# Substitutions in a nanobody designed against small ribosomal subunit protein uS9

Target, uS9: MSVQYFEGVGRRKESTARVRVMSGSGSIVVNEKPIEDFFTRLGDKEMIESVLNVLGDESRKFDVTVKVMGGGVTGQTGAVVLGLARALVKYDNTLTPLLRKGGFLTRDPRVKERKKPGLKRARKAPTYTKR

Starting nanobody, numbered sequentially along the chain: QVQLQESGGGLVQAGGSLRLSCAASGNIDNILRMGWYRQAPGKEREFVASITLGGFTLYADSVKGRFTISRDNAKNTVYLQMNSLKPEDTAVYYCAVIKRVRPGSYDFDYYWGQGTQVTVSS

This is the structural model for those sequences.
């Protein structure tokens, strides 16, 4: 049986990030590299790590894996933040108020979506992604 | 765009305290996080501390328990209280602000101050 994980997808116009959170030892791996080797711009690594702070010290008991593609590094950072926040909500929905308080989830349904009509047919798949 | 004004640096004896301030003005819409980085002579700039609008803090391991970050939302100002200072805390401290490009956006812009010198003598 493969490792149980909770998956969130974050999309920015140019970038898509699939983020998986699972039991582990505190590692964060992005496109098969440690996060510090992938996100080298000042501030990017810390922005992503701050999402995990909603777990407090328990964040050290989880591994995070990310597959990110498209766009530039700044857009990719935003996609990862959103994807990680969504994965944490799937792990524990009671984290939602904390994630919103930290600015990692927004309430505004107008989050950078293109026109909706043609893109929503997949929402009846195995799990609804939240907005 | 956003303007950052740092203050509070200076010379202090080991074991002493300093409080840094960074006030953001100008285009302050959509600020997500404010914080501090530092650069010691001959070293790369490193993260020190940050705080979000929601009050979430993050600290580098080397400063936990000695430094406290806080903010005054009414003044758009972040403070770094630095206690039990050590000579290895000597560095230029840079204020950092992260803004969303627009409300609800996951595109982030990063802004940096000019830096303020902190010198801790032994």
């Amino acid at each position: 049986m493969s490792v149980q994980y909770f998956e969130g997808v974050g999309r920015r116009k140019e970038s898509t990030a699939r983020v998986r959170v699972m039991s582990g030892s505190g590692s964060i791996v992005v496109n098969e590299k440690p996060i510090e080797d992938f996100f080298t711009r000042l501030g990017d690594k810390e922005m992503i790590e701050s999402v995990l702070n909603v777990l407090g010290d328990e964040s050290r008991k989880f591994d995070v894996t990310v597959k990110v593609m498209g766009g530039g590094v700044t857009g990719q950072t935003g996609a990862v933040v959103l994807g990680l926040a969504r994965a944490l909500v799937k792990y524990d929905n009671t984290l939602t108020p904390l994630l919103r308080k930290g600015g990692f989830l927004t309430r505004d349904p107008r989050v950078k979506e293109r026109k909706k009509p043609g893109l929503k047919r997949a929402r009846k798949a195995p799990t609804y992604t939240k907005r | 765009q956003v303007q950052l004004q740092e203050s509070g640096g200076g010379l202090v004896q080991a074991g002493g305290s300093l409080r840094l301030s960074c006030a953001a003005s100008g285009n302050i819409d959509n600020i997500l996080r404010m914080g501090w980085y530092r650069q010691a002579p001959g070293k790369e700039r490193e993260f020190v501390a940050s705080i979000t609008l929601g009050g979430f803090t993050l600290y580098a391991d080397s400063v936990k328990g000695r430094f406290t970050i806080s903010r005054d939302n009414a003044k758009n100002t972040v403070y770094l209280q630095m206690n039990s200072l050590k000579p290895e805390d000597t560095a230029v401290y840079y204020c950092a602000v992260i803004k969303r490009v627009r409300p609800g956006s996951y595109d982030f812009d990063y802004y940096w101050g000019q830096g303020t010198q902190v010198t801790v003598s032994s």

All structures and effects on binding described here were computed, and none was measured in an experiment.

1. Combining p.Ser105Trp and p.Phe108Tyr in the nanobody's CDR3 was predicted to be strongly deleterious. In the parent, the starting design, Ser105 had no stable target contact, while Phe108 packed against target Met47 and Gly78. The variant could not be placed reliably on the target, leaving its contacts unknown and the two effects inseparable.

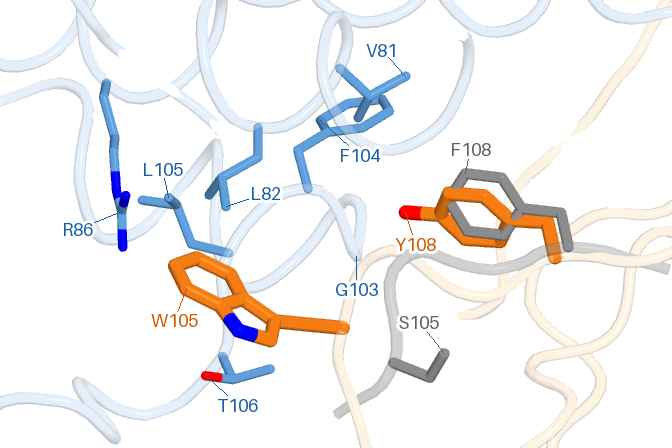
p.Ser105Trp and p.Phe108Tyr with target Val81, Leu82 and Phe104, showing old side chains in gray, new ones in orange and target residues in blue. Each close-up shows one of several predicted models, with close polar atoms joined by dashes; the text follows the consensus of the predictions, so the two can differ.

2. The CDR3 substitution p.Tyr106Trp gave a large predicted loss. Tyr106 had packed against target Arg12, Gly78, Val81, Leu82, Phe104 and Thr106, and hydrogen-bonded to the Phe104 backbone. No dependable binding mode emerged with tryptophan, whose larger ring may have fitted this surrounded site poorly.

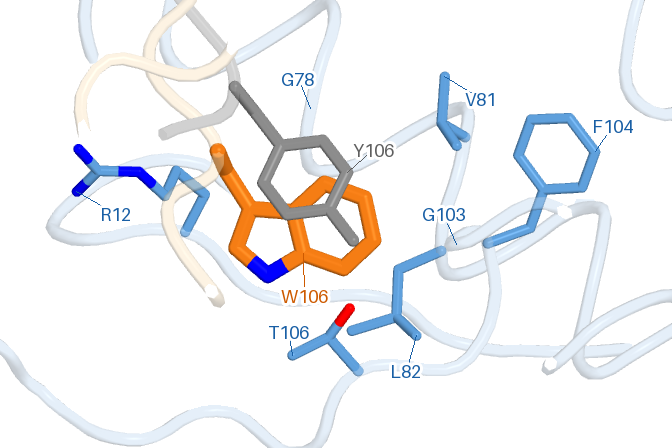
p.Tyr106Trp with target Arg12, Val81, Leu82 and Phe104.

3. On its own, p.Ser105Trp was computed to be highly unfavorable, so it could have accounted for the loss in variant 1. The complex was again uncertain. Serine had no persistent contact to lose, which suggested that the added bulk disturbed the loop beside binder Tyr106.

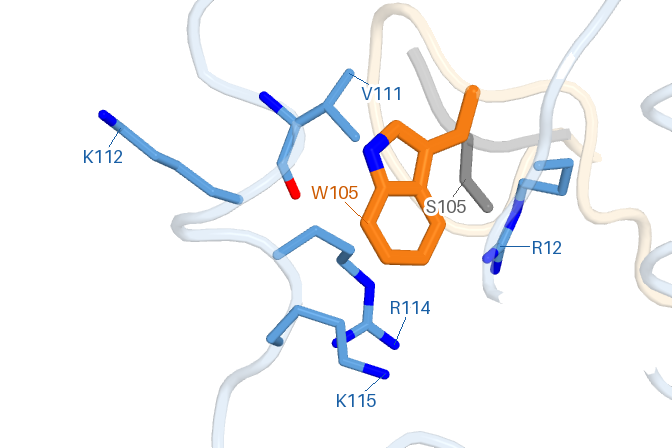
p.Ser105Trp with target Arg12, Lys112 and Arg114.

4. In CDR2, p.Gly54Val was predicted to destabilize the complex severely. Gly54 had made no lasting target contact, and the variant's position was unresolved. Glycine permits backbone angles that branched valine resists, so loop strain was a possible cause.

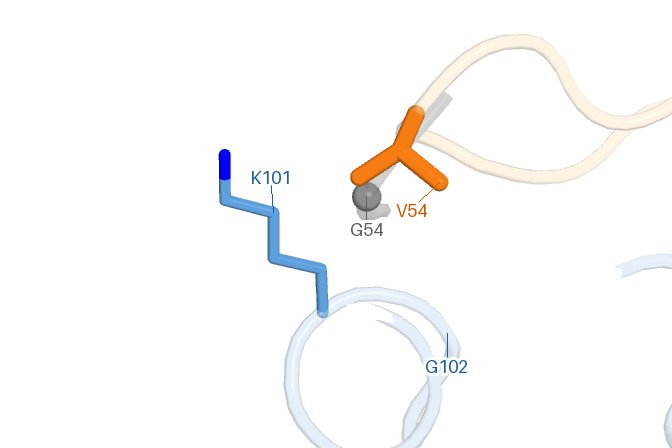
p.Gly54Val with target Lys101 and Gly102.

5. Pairing p.Leu58Asn in CDR2 with p.Tyr106Ser brought a large predicted loss and no reliable model of the complex. Leu58 had rested against target Asn53, and Tyr106 had filled the site around target Val81 and Leu82. Both substitutions removed nonpolar surface, but their shares of the loss were unknown.

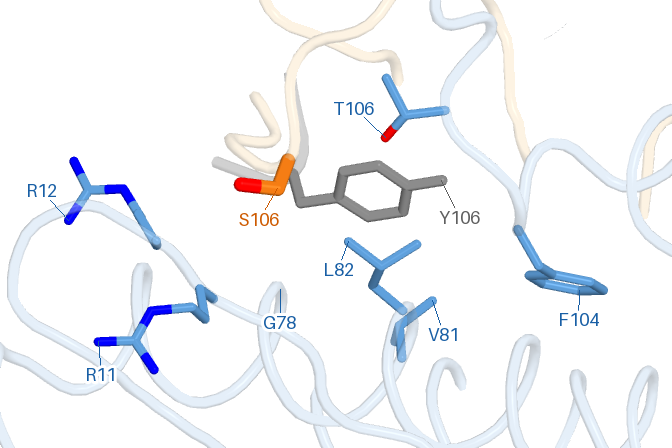
p.Tyr106Ser with target Arg12, Val81, Leu82 and Phe104.

6. The substitution p.Tyr106Leu was predicted to be deleterious, and the binding mode was uncertain. Leucine kept hydrophobic character but lacked tyrosine's flat ring and hydroxyl. This parent may have depended on that reach and on the hydrogen bond to the target Phe104 backbone.

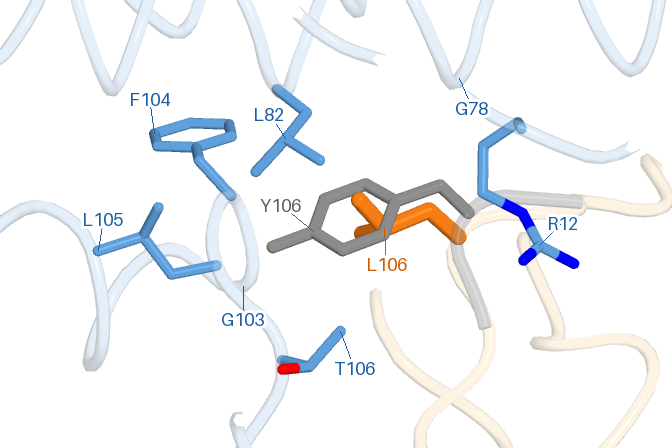
p.Tyr106Leu with target Arg12, Leu82 and Phe104.

7. With p.Phe108Ile, the complex was predicted to be greatly destabilized and could not be modelled with confidence. The phenyl ring had lain against target Met47 and Gly78. A helical glycine leaves an exposed patch that a flat ring can cover, and branched isoleucine probably matched it less well.

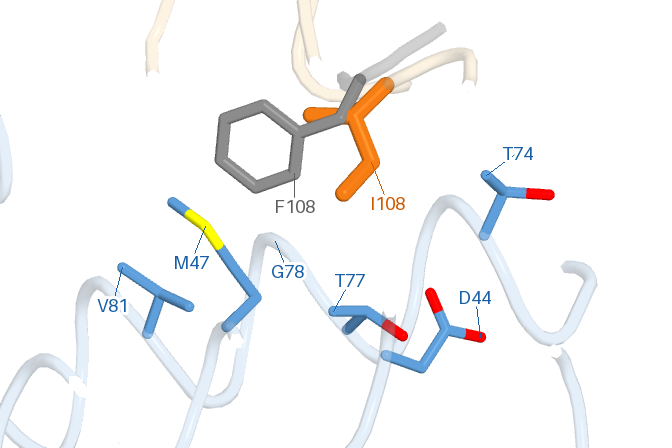
p.Phe108Ile, laid onto the parent's pose, with target Met47, Gly78 and Val81.

8. The smaller p.Phe108Val was also computed to be highly unfavorable, without a trustworthy placement. Valine would have had still less reach toward target Met47 and Gly78, supporting the inference that hydrophobicity alone was insufficient here.

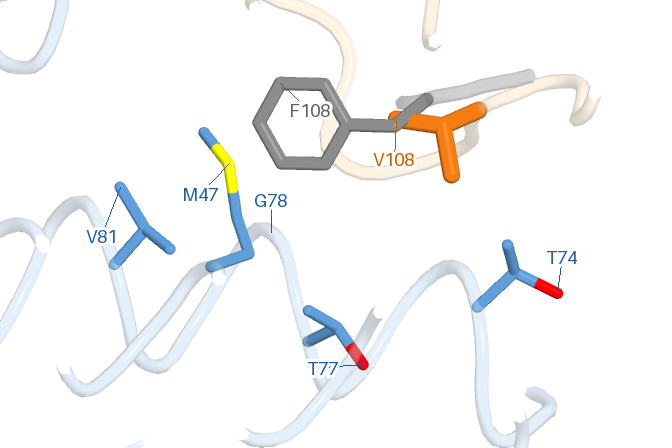
p.Phe108Val, laid onto the parent's pose, with target Met47, Gly78 and Val81.

9. Removing a side chain with p.Tyr106Gly produced a predicted loss and an ill-defined complex. Glycine could not supply the ring's packing against target Arg12, Val81 and Leu82. Contacts did not explain why the loss was milder than with tryptophan.

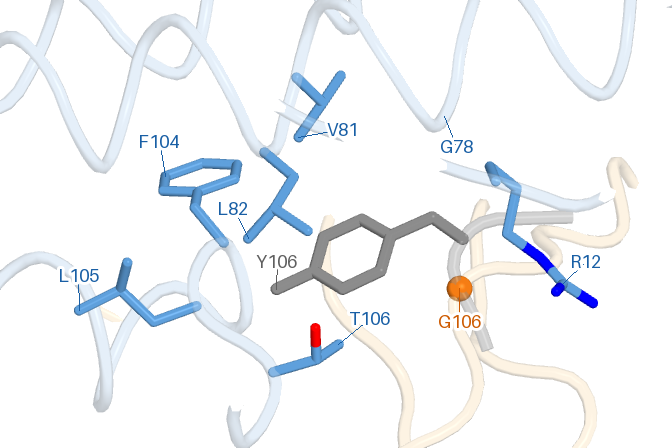
p.Tyr106Gly with target Arg12, Val81, Leu82 and Phe104.

10. In CDR3, p.Arg100Lys was predicted to be deleterious. Arg100 had hydrogen-bonded to the backbone of target Gly103. Lysine retained the positive charge and could also donate such a bond, but with no reliable structure for the variant, the loss went unexplained.

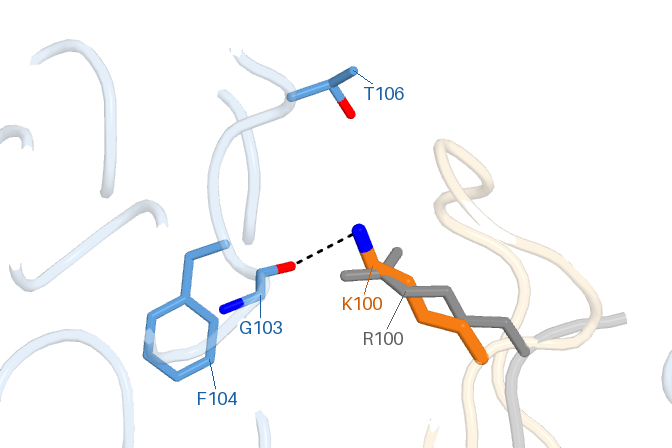
p.Arg100Lys with target Gly103, Phe104 and Thr106.

11. Together, the CDR3 substitutions p.Arg102Ser and p.Tyr106Phe were predicted to destabilize the complex greatly. Arg102 had no steady partner on the target, whereas phenylalanine lacked the hydroxyl that presumably bonded to the target Phe104 backbone. The binding mode was uncertain, and neither substitution was tested alone.

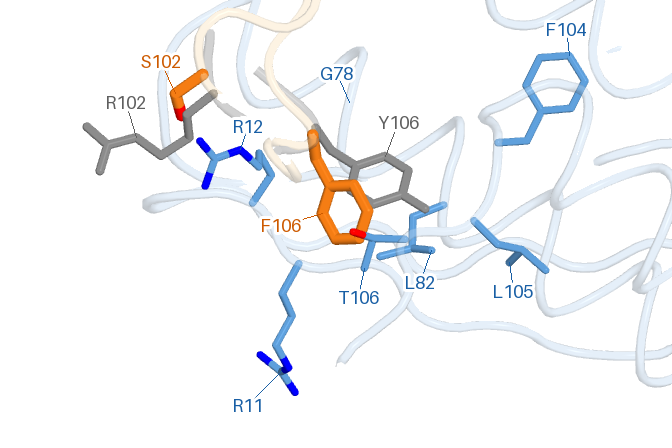
p.Arg102Ser and p.Tyr106Phe with target Arg12, Leu82 and Phe104.

12. A large predicted loss followed p.Tyr110Ser in CDR3, with no convincing placement on the target. Tyr110 had packed against target Gly43 and Asp44 and hydrogen-bonded to Asp44. Serine kept a hydroxyl but was probably too short to reproduce either interaction.

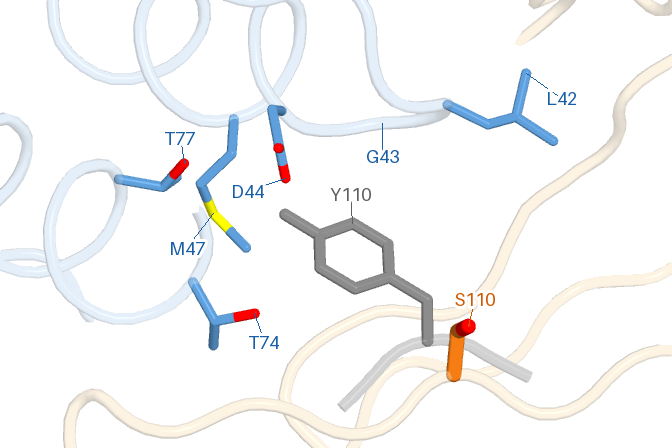
p.Tyr110Ser with target Gly43, Asp44 and Met47.

13. The substitution p.Ser105Tyr was predicted to be strongly deleterious and left the complex unresolved. As with tryptophan, an aromatic ring had replaced a serine lacking stable target contacts. The loop appeared intolerant of bulk here, although no contact established why.

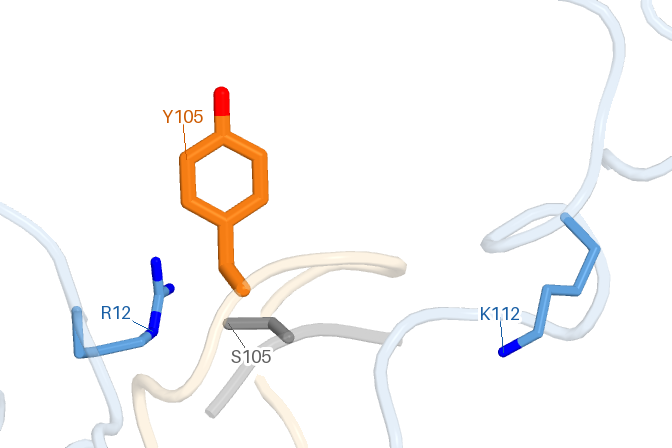
p.Ser105Tyr with target Arg12 and Lys112.

14. Combining p.Arg33Tyr in CDR1 with p.Phe56Trp in CDR2 gave a large predicted gain, and this variant became the parent. Tyr33 kept arginine's packing against target Met47, lost its hydrogen bond to target Ser50 and added packing against Glu46. Trp56 retained contact with target Val54 and Leu98, exchanged Gly102 for Asn53 and Lys101, and hydrogen-bonded to the Asn53 backbone. Binder Leu58 also gained target Glu49 and Ser50, and binder Ile98 gained target Gly43. An indole offers more surface than a phenyl ring, plus a hydrogen-bond donor, which plausibly suited this partly nonpolar patch between helices. Neither substitution could be credited alone.

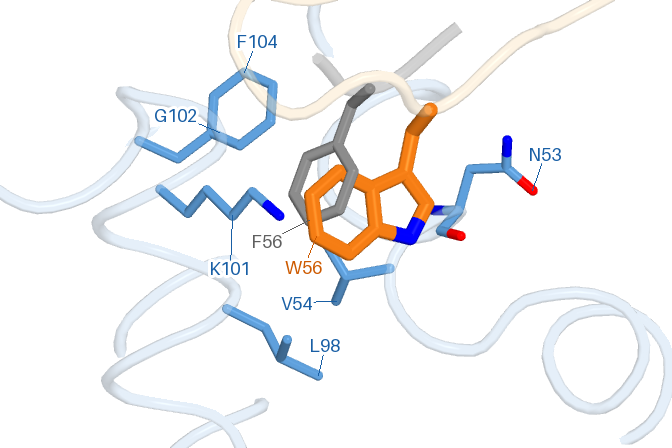
p.Phe56Trp with target Asn53, Val54, Leu98 and Lys101.

15. On the new parent, p.Leu58Gln with p.Tyr106Leu was predicted to be neutral and was not retained. Gln58 only grazed target Glu46, Glu49, Ser50 and Asn53. Leu106 kept tyrosine's packing against target Arg12 and Leu82 but lost its other contacts, including the hydrogen bonds. Binder Tyr37 and Thr57 also lost hydrogen bonds, while binder Leu53 reached target Gly102 and binder Phe108 reached target Thr77. These contacts did not readily explain the neutrality. Compared with variant 6, either the improved parent relied less on Tyr106 or Gln58 compensated.

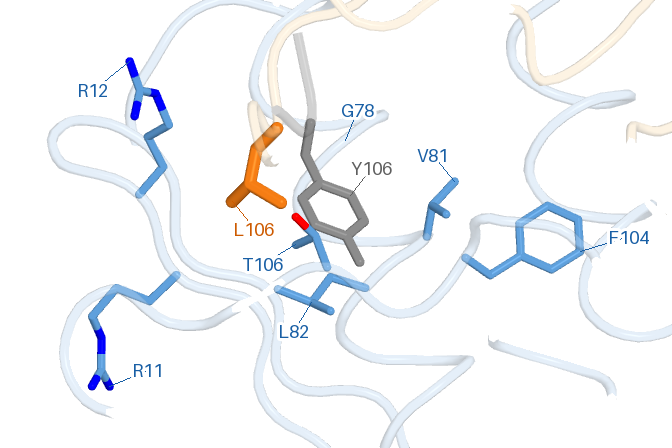
p.Tyr106Leu with target Arg12, Val81, Leu82 and Phe104.

16. Retested on the parent from variant 14, p.Arg100Lys was predicted to be beneficial and was carried forward. Lysine preserved arginine's hydrogen bond to the target Gly103 backbone. Binder Leu32 gained packing against target Phe104, binder Leu53 against target Gly102, and Trp56 bonded to the backbone of target Ser50, although Leu58 lost contact with that serine. The slimmer side chain may have let neighboring loops settle differently. The reversal from variant 10 indicated that any advantage depended on the residues at binder positions 33 or 56.

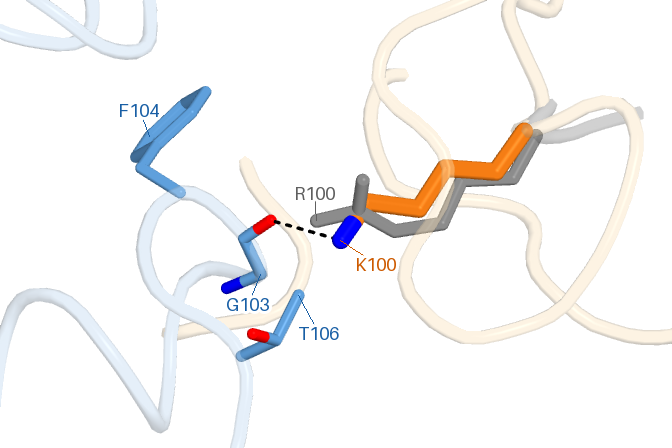
p.Arg100Lys with target Gly103, Phe104 and Thr106.

17. In CDR1, p.Tyr33Trp was predicted to stabilize the complex further and was adopted into the parent. Trp33 kept the packing against target Met47, gave up Glu46 and hydrogen-bonded to target Ser50. Binder Ser50 also bonded to target Ser50, and Trp56 reached target Leu99, while binder Leu32 lost target Met47. The original arginine had made similar contacts to Trp33, so the benefit may have come from combining a broad, rigid ring with a donor.

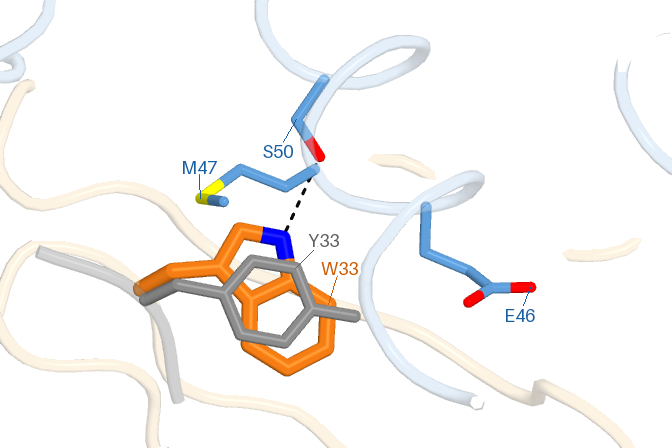
p.Tyr33Trp with target Glu46, Met47 and Ser50.

18. The CDR3 substitution p.Gly104Pro was computed to be unfavorable and was dropped. Glycine had only brushed target Thr106, and proline only brushed target Lys13. Such marginal contacts explained little, but proline's restricted backbone may have strained the loop carrying Tyr106.

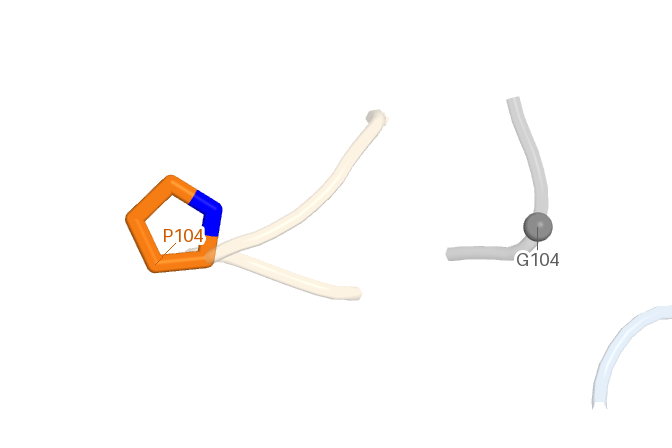
p.Gly104Pro, with the parent laid onto the new pose and no target residue near enough to be drawn.

The best design was variant 17, carrying p.Arg33Trp, p.Phe56Trp and p.Arg100Lys relative to the start. It showed a large predicted gain overall and a confidently modelled interface.

Its sequence: QVQLQESGGGLVQAGGSLRLSCAASGNIDNILWMGWYRQAPGKEREFVASITLGGWTLYADSVKGRFTISRDNAKNTVYLQMNSLKPEDTAVYYCAVIKKVRPGSYDFDYYWGQGTQVTVSS

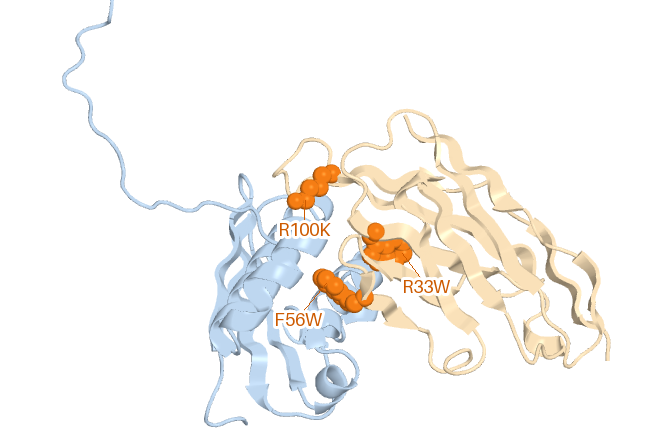
The whole final complex, with the target in pale blue, the binder in pale orange and side chains differing from the start as orange spheres.

Overall, the predictions favored aromatic side chains against the target's helices, ideally with a hydrogen-bond donor. Binder Trp33 covered target Met47 and bonded to Ser50. Binder Trp56, never tested in isolation, spanned target Val54, Leu98, Leu99 and Phe104 and bonded to the Ser50 backbone. In CDR3, the preferred residues were Phe108 against target Met47, Gly78 and Val81, Tyr110 bonding to target Asp44, and Tyr106 between target Arg12, Leu82 and Phe104. At binder position 100, a donor reached the target Gly103 backbone, with lysine favored only after positions 33 and 56 had changed.

Several supporting contacts were never varied: binder Asp107 formed salt bridges with target Arg12 and Lys13, and framework Tyr37, Arg45 and Trp112 packed against target Leu42. Binder Lys64 lay near target Arg60, a possible repulsion that also went untested.

The predictions disfavored aromatic bulk at binder position 105, small or branched replacements for Phe108 and Tyr110, and valine at Gly54 or proline at Gly104. No replacement for Tyr106 gave a predicted gain, although leucine was tolerated alongside Gln58 in a better parent. Most losses arose on the starting design and lacked reliable structures, so they were firmer as cautions for that parent than as general rules.